# Side-chain swaps in a nanobody against the exodeoxyribonuclease 7 small subunit

The starting design was a 122-residue nanobody modelled against the helices and N-terminal strand of its target, the exodeoxyribonuclease 7 small subunit.

Target sequence: MAEKKNLSFEEALEKLEASAECLKSDQISLEEALKSFEKGIEYYNKCSSILNNAKQKIEVYSKE

Starting nanobody: QVQLVESGGGLVQPGGSLRLSCAASGFTSIIDAMGWYRQAPGKQRELVARFDVFGRTDYADSVKGRFTISGDNAKNTVYLQMNSLKPEDTAVYYCNAEESGAGDDEEAYDYWGQGTQVTVSS

Here is the predicted structure of the unmutated complex.
């Protein structure tokens, strides 16, 4: 049973930052590092999508 | 075919201990976090403990020092060790898994188990 929710930009950014902190550790296994890296890429893509949408809105307001 | 299988609930005296288990299966992407929420009659569901893919933990203030969440990332399994149980811990405890998938959208999902009753009574 699943409930849908949305990630805010702040949530996605925080999780992206957490993935980077995790990857700095010398104490994780290769498998854990690959998982953390893959999730980090997913959060980066979500952050990028939100910023692109915001950029498009700003460009609309700024056009002559 | 996503499943969260909970076990370990029951009736216990104040000061007692219980250990909850939850195993996740059927997920096709990496689970972001797993944890436990609880809901007592007439109250809102509240976070008890959470363990994320990066190894970070989060606890409700009411359970800090008494409950410990741990996980096995290789097997998508989490455990909740509940010590020094109090009558106010009585609730249905739900396993939760969060998954946001690989897409570039803002969608994410919470998955819930069936719930296991924990009753702390003398």
């Amino acid at each position: 049973m699943a409930e849908k929710k949305n990630l805010s930009f702040e949530e996605a950014l925080e999780k992206l930052e957490a993935s980077a902190e995790c990857l700095k550790s010398d104490q994780i296994s290769l498998e854990e590092a690959l998982k953390s890296f893959e999730k980090g890429i997913e959060y980066y893509n979500k952050c990028s999508s939100i910023l692109n949408n915001a950029k498009q809105k700003i460009e609309v307001y700024s056009k002559e | 075919q996503v499943q969260l299988v909970e076990s370990g609930g029951g009736l216990v005296q104040p000061g007692g201990s219980l250990r909850l288990s939850c195993a996740a299966s059927g997920f096709t992407s990496i689970i972001d976090a797993m944890g436990w929420y609880r809901q007592a009659p007439g109250k809102q569901r509240e976070l008890v403990a959470r363990f994320d893919v990066f190894g970070r933990t989060d606890y409700a203030d009411s359970v800090k020092g008494r409950f410990t969440i741990s996980g096995d990332n290789a097997k998508n399994t989490v455990y909740l060790q509940m010590n020094s149980l109090k009558p106010e811990d009585t609730a249905v405890y739900y396993c939760n898994a969060e998954e946001s998938g690989a897409g570039d959208d803002e969608e994410a999902y919470d998955y819930w188990g069936q719930g296991t009753q924990v009753t702390v009574s003398s």

Numbering runs sequentially along each chain, without an antibody scheme. In the binder's CDR2 loop, Phe54 nestled among target Ala18, Ser19, Cys22, Ser36, Lys39 and Tyr43, while Ile30 and Asp32 of CDR1 met target Lys39. CDR3 passed target Lys46, then paired backbone to backbone with the target's N-terminal strand.

All structures and outcomes were computed rather than measured, with each effect drawn from a comparison of predicted interfaces. Every variant was made from, and judged against, the best design so far, called the working design.

## Ala102→Thr, Asp104→Asn, Glu106→Asp

These three CDR3 swaps were expected to help, and the variant became the working design. Asp106 kept the backbone pairing with target Leu7 and the contact with Ile50, and added a hydrogen bond to Asn6, perhaps because its shorter side chain suited that distance. Thr102 rested against target Glu42, which alanine had only grazed. Asn104 still bonded to target Ser49 but left Asn45.

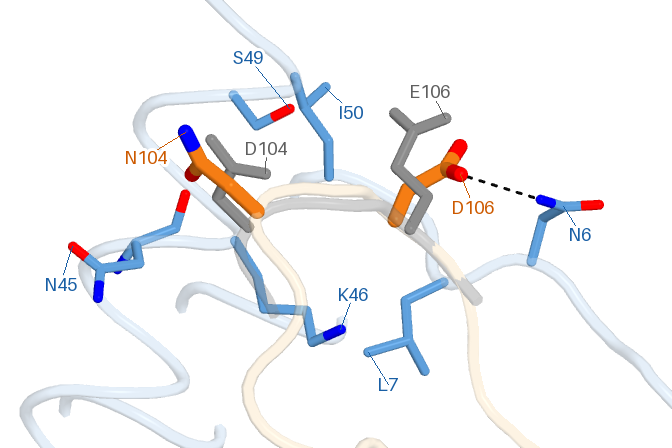
Glu106→Asp and Asp104→Asn, with old side chains in gray, new ones in orange, and target residues including Asn6, Leu7 and Ser49 in blue. Here and below, any dashes link polar atoms that lie close in one sampled model; some don't hold up in repeat predictions, and the text doesn't count them.

## Asp32→Ile, Gly101→Trp, Asn104→His

This combination was expected to hurt greatly, and the variant could not be placed reliably on the target. Binder Asp32 had formed a salt bridge with target Lys39 and a hydrogen bond with Tyr43. An isoleucine side chain can make neither, though the added bulk in CDR3 may also have mattered.

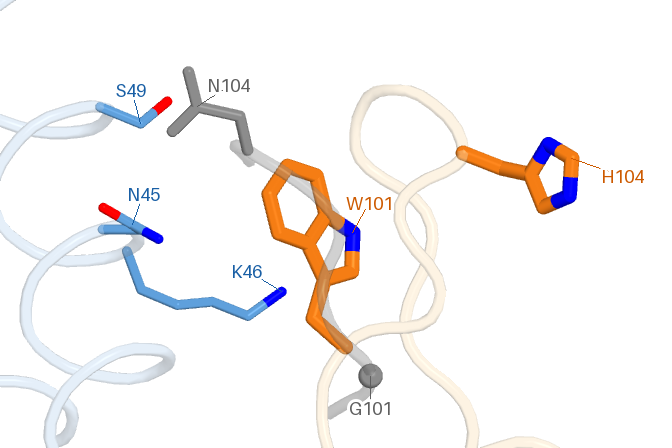
Gly101→Trp and Asn104→His, laid onto the earlier pose near target Asn45, Lys46 and Ser49.

## Arg56→Ser, Thr102→Leu, Ala108→Tyr

Together, the swaps were expected to hurt. The pose was uncertain, leaving only the old contacts as clues. Binder Arg56 in CDR2 had paired its charge with target Glu14, and Ala108 had sat against target Lys5 and Leu7, where a tyrosine ring might crowd the paired strands.

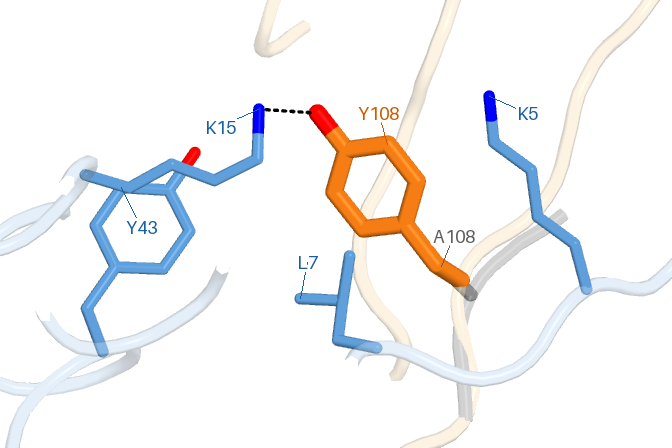
Ala108→Tyr beside target Lys5, Leu7, Lys15 and Tyr43.

## Arg56→Gly, Asp105→Asn, Tyr109→His

These changes were expected to hurt badly, and no dependable pose emerged. They removed the charges behind the salt bridges to target Glu14 and Lys46 and altered the ring that had lain against target Lys4. Their separate costs could not be told apart.

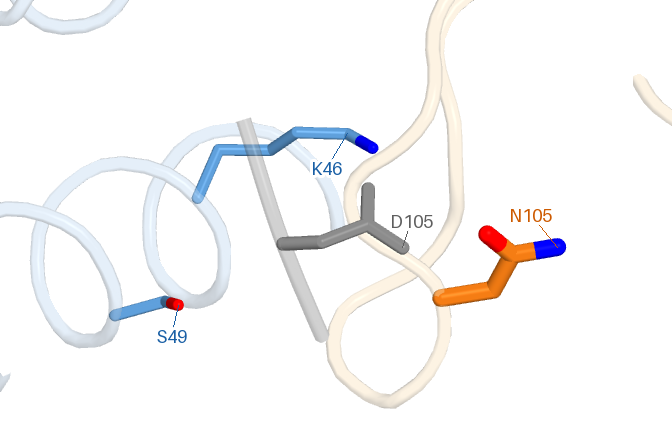
Asp105→Asn, overlaid on the earlier pose by target Lys46 and Ser49.

## Glu98→Gln, Asn104→Arg, Asp105→Ser

Making CDR3 more positive in this way was expected to hurt. Glu98 had formed salt bridges with target Lys5 and Lys15, whereas Gln98 found no lasting partner. Ser105 retained a backbone hydrogen bond to target Lys46 but lost the salt bridge, and Arg104 traded target Ser49 for Asn45. The shift in charge probably suited this lysine-rich surface poorly.

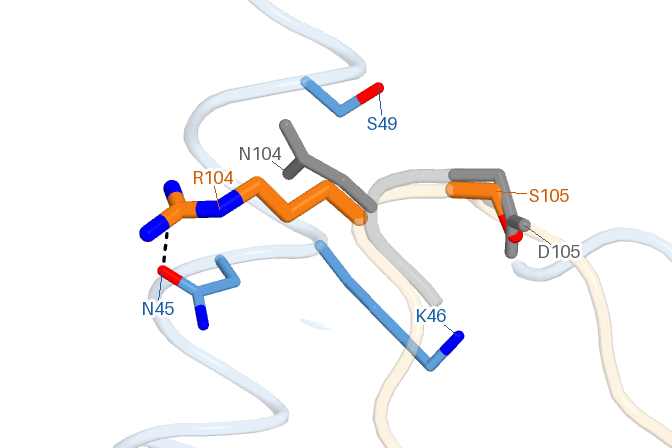
Asn104→Arg and Asp105→Ser with target Asn45, Lys46 and Ser49.

## Ile30→Leu, Val53→Phe, Ser100→Arg

Spread over all three loops, these swaps were expected to hurt severely. The variant's placement was unresolved. Binder Ile30 and Val53 had both leaned on target Lys35 and Lys39, where new shapes may have fitted poorly. Arg100 also put a positive charge at a position that had bonded to target Lys46.

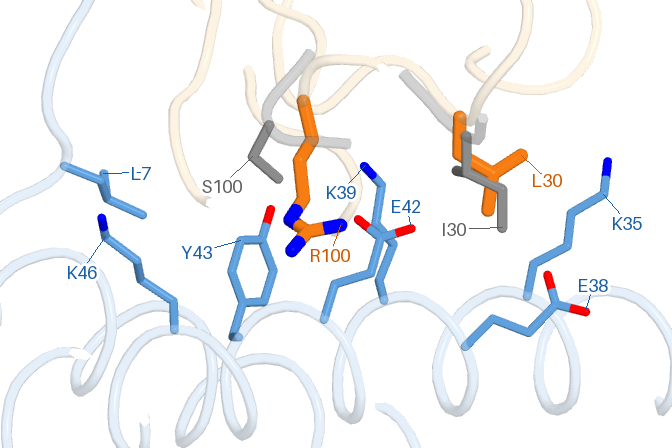
Ile30→Leu and Ser100→Arg near target Lys35, Glu38, Lys39 and Lys46.

## Asp32→Glu, Asp106→Glu, Tyr111→Leu

This set was expected to hurt greatly and gave no trustworthy pose, despite preserving every charge. Longer acids might have disturbed the hydrogen bonds to target Tyr43 and Asn6, while leucine replaced the ring against target Ala2. The starting design had accommodated Glu106, so that reversal alone seemed an unlikely cause.

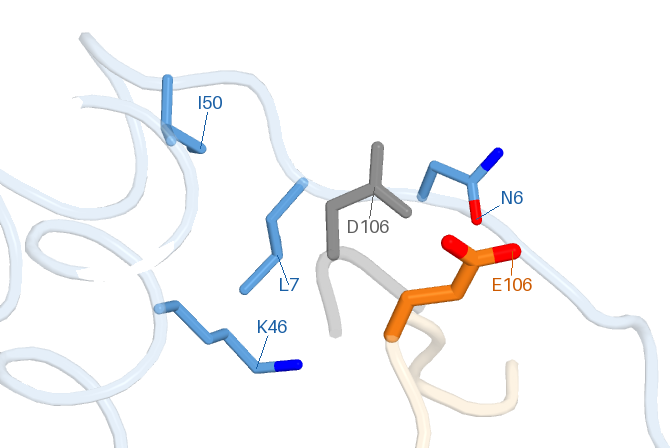
Asp106→Glu among target Asn6, Leu7, Lys46 and Ile50.

## Asp32→Val, Asn104→Ser, Tyr109→Trp

The three swaps were expected to hurt considerably, and the new contacts could not be established. Valine lacked the charge that binder Asp32 had offered target Lys39, and tryptophan may have been too large for the site beside target Lys4.

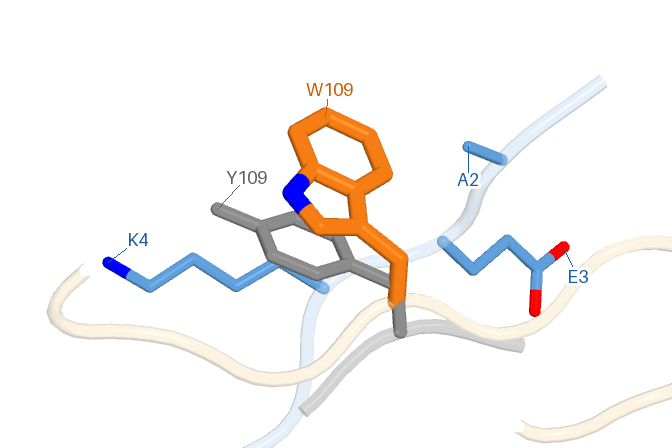
Tyr109→Trp, superimposed on the earlier pose along target Ala2, Glu3 and Lys4.

## Ile30→Met, Ser100→Asp, Tyr109→Lys

In combination these were expected to hurt badly, with no credible pose to inspect. Binder Lys109 may have been repelled by target Lys4, on which the tyrosine had rested. Flexible methionine may also have matched target Lys35, Glu38 and Lys39 less well than branched isoleucine.

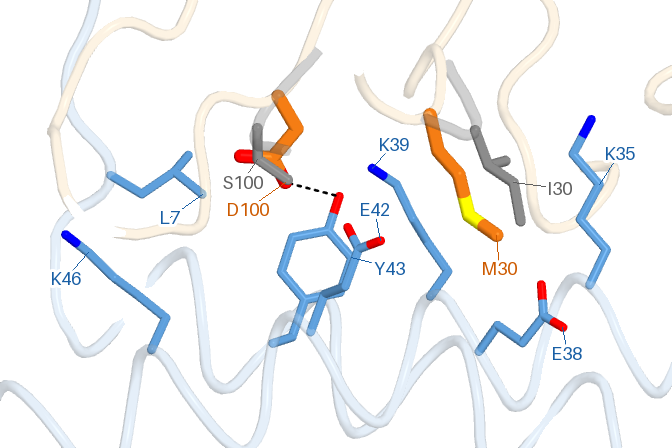
Ile30→Met and Ser100→Asp with target Lys35, Glu38, Lys39 and Lys46.

## Ile30→Val, Tyr109→Thr, Tyr111→Asp

Shrinking these side chains was expected to hurt greatly, and it left the binding arrangement in doubt. The binder's tyrosines had covered target Lys4 and Ala2, so their loss plausibly stripped support from the strand pairing. Val30 also offered less surface to the target helix.

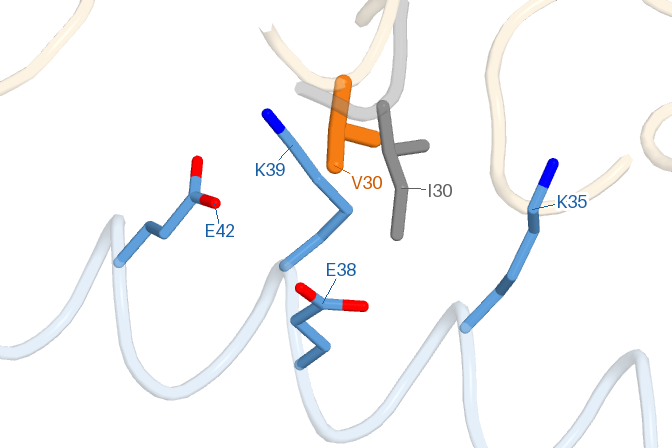
Ile30→Val facing target Lys35, Glu38, Lys39 and Glu42.

## Asp32→Tyr, Gly103→Arg, Asn104→Glu

This trio was expected to hurt severely, and the prediction settled on no reliable pose. Tyrosine removed the acid paired with target Lys39, while arginine added positive charge near target Lys46. Every variant replacing binder Asp32 had fared much worse, though each carried other swaps.

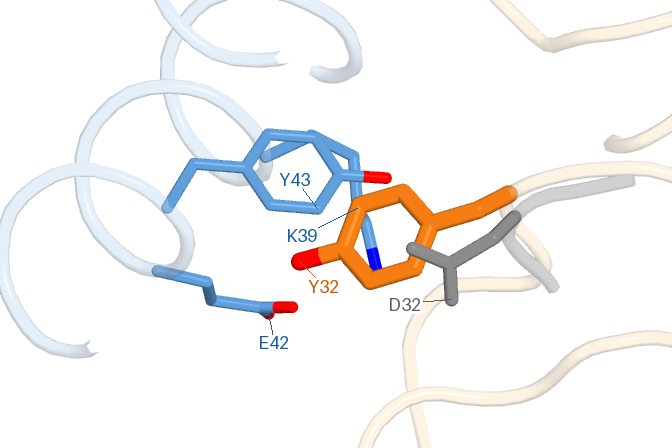
Asp32→Tyr, laid onto the earlier pose beside target Lys39, Glu42 and Tyr43.

## Ile31→Pro, Thr102→Ala, Glu107→Val

These swaps were expected to help, and all were carried forward. Val107 gave up the salt bridge to target Lys4 but still lay against it, and the restored Ala102 stayed on target Glu42. Pro31 brushed target Lys39, where isoleucine had made no stable contact, while binder Ile30 lost some packing. The contacts did not explain the gain. Proline may have stiffened CDR1, or valine may have favored an extended CDR3 backbone.

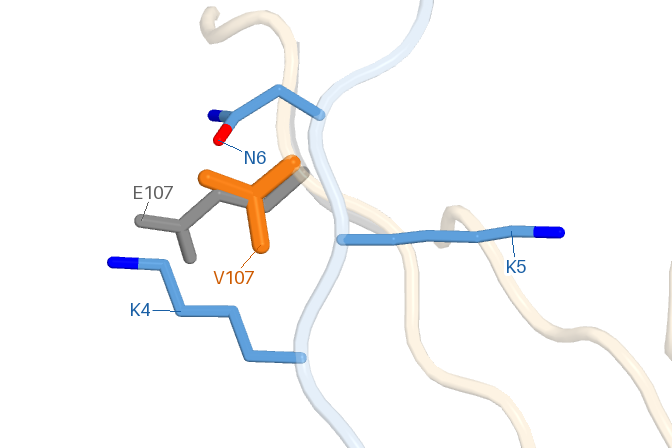
Glu107→Val alongside target Lys4, Lys5 and Asn6.

## Ala102→Pro, Gly103→Tyr, Asp105→Tyr

This reshaping of CDR3 was expected to hurt. Tyr105 spread over target Asn45, Lys46 and Ser49 in place of the salt bridge to Lys46. Binder positions 102 and 103 lost hold of target Glu42 and Lys46, and nearby hydrogen bonds to target Ser49 and Asn6 disappeared, suggesting that the loop had shifted.

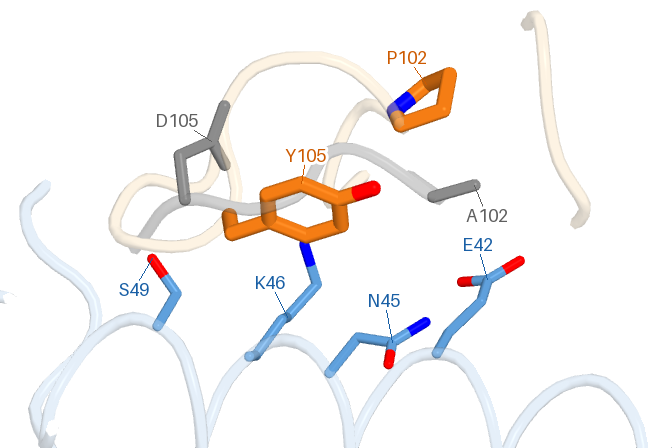
Asp105→Tyr and Ala102→Pro by target Glu42, Asn45, Lys46 and Ser49.

## Ser29→Thr, Gly103→Tyr, Asn104→Pro

Taken together these were expected to help, giving a new working design. Tyr103 kept glycine's backbone hydrogen bond to target Lys46. Pro104 lost the bond to target Ser49, but binder Asp105 now bonded to Ser49 and exchanged its salt bridge with Lys46 for a backbone hydrogen bond. Thr29 in CDR1 only skimmed target Glu42. Proline may have steadied a useful turn. Tyr103 had now appeared in both a loss and a gain, so its own effect remained unclear.

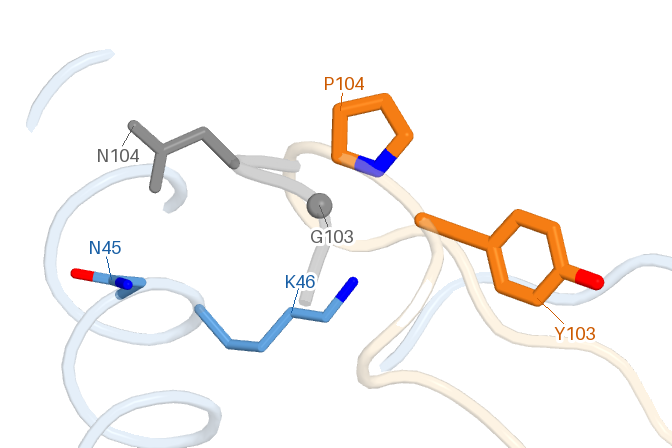
Gly103→Tyr and Asn104→Pro next to target Asn45 and Lys46.

## Ile30→Tyr, Asp106→Ser, Asp110→Ser

The combined swaps were expected to hurt greatly. Tyr30 kept isoleucine's contacts, and both serines preserved the backbone pairing. However, Ser106 lost target Asn6, and Ser110 lost its packing and salt bridge with target Lys5. Binder Glu98 also lost its salt bridge to target Lys15. The paired backbones apparently needed side-chain support.

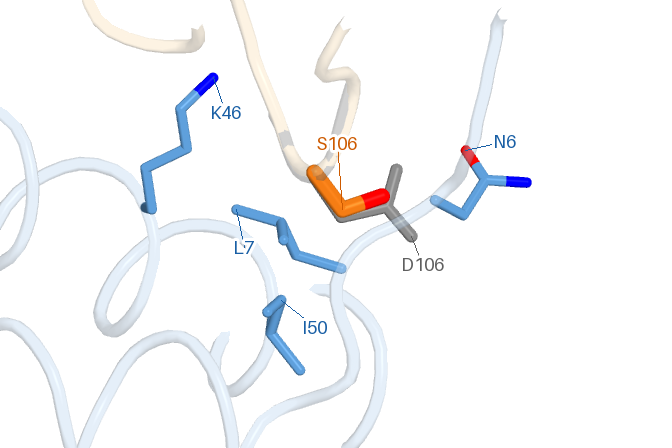
Asp106→Ser with target Asn6, Leu7, Lys46 and Ile50.

## Tyr103→Gly, Asp105→Phe, Val107→Phe

These CDR3 changes were expected to hurt badly. Gly103 retained its backbone bond to target Lys46, but both phenylalanines lost theirs. Phe105 touched target Ser49 without the former hydrogen bond, Phe107 stayed on target Lys4, and binder Asp106 lost its bond to target Asn6. The large nonpolar rings probably disrupted this polar network.

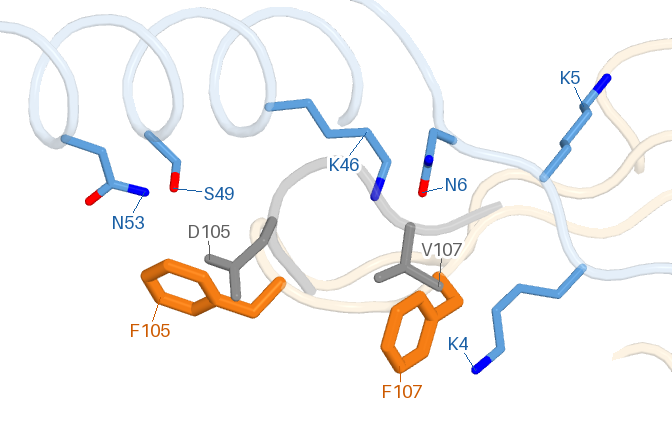
Val107→Phe and Asp105→Phe near target Lys4, Asn6, Lys46 and Ser49.

## Ser29→Thr, Ile31→Pro, Gly103→Tyr, Asp104→Pro, Glu106→Asp, Glu107→Val

The best design overall differed from the start by these six swaps, which together were expected to help greatly. Its interface was predicted with moderate confidence.

Final nanobody: QVQLVESGGGLVQPGGSLRLSCAASGFTTIPDAMGWYRQAPGKQRELVARFDVFGRTDYADSVKGRFTISGDNAKNTVYLQMNSLKPEDTAVYYCNAEESGAYPDDVAYDYWGQGTQVTVSS

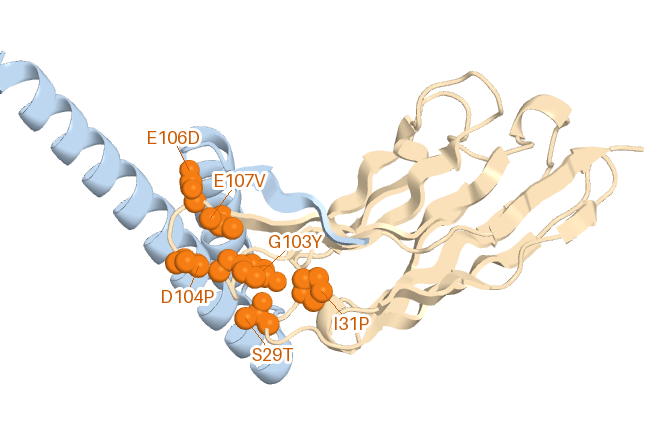
The whole final complex, with the target pale blue, the binder pale orange, and side chains that differ from the start as orange spheres.

## What this target wants from a binder

Because swaps always came in groups, preferences at single positions remained inferences. Along the target's N-terminal strand, the predictions favored backbone pairing through binder positions 106, 108, 110 and 112, reinforced by side chains. That meant a short acid at 106 for target Asn6, acids at 98 and 110 for target Lys5, a small residue at 108, and tyrosines at 109 and 111. Valine could replace the acid at 107.

On the helices, the favored designs kept binder Asp32 against target Lys39 and Tyr43, Arg56 against target Glu14, and branched nonpolar residues at 30 and 53. Binder Phe54 packed broadly but was never varied. Near target Lys46 and Ser49, the predictions favored a hydrogen-bonding aspartate at binder position 105, even without its salt bridge. Prolines suited the lightly contacting binder positions 31 and 104.

The predictions argued against replacing binder Asp32 or Tyr109, stripping the acids at 98 and 110, placing aromatic rings at 105, or adding positive charge to CDR3 opposite the target's lysines.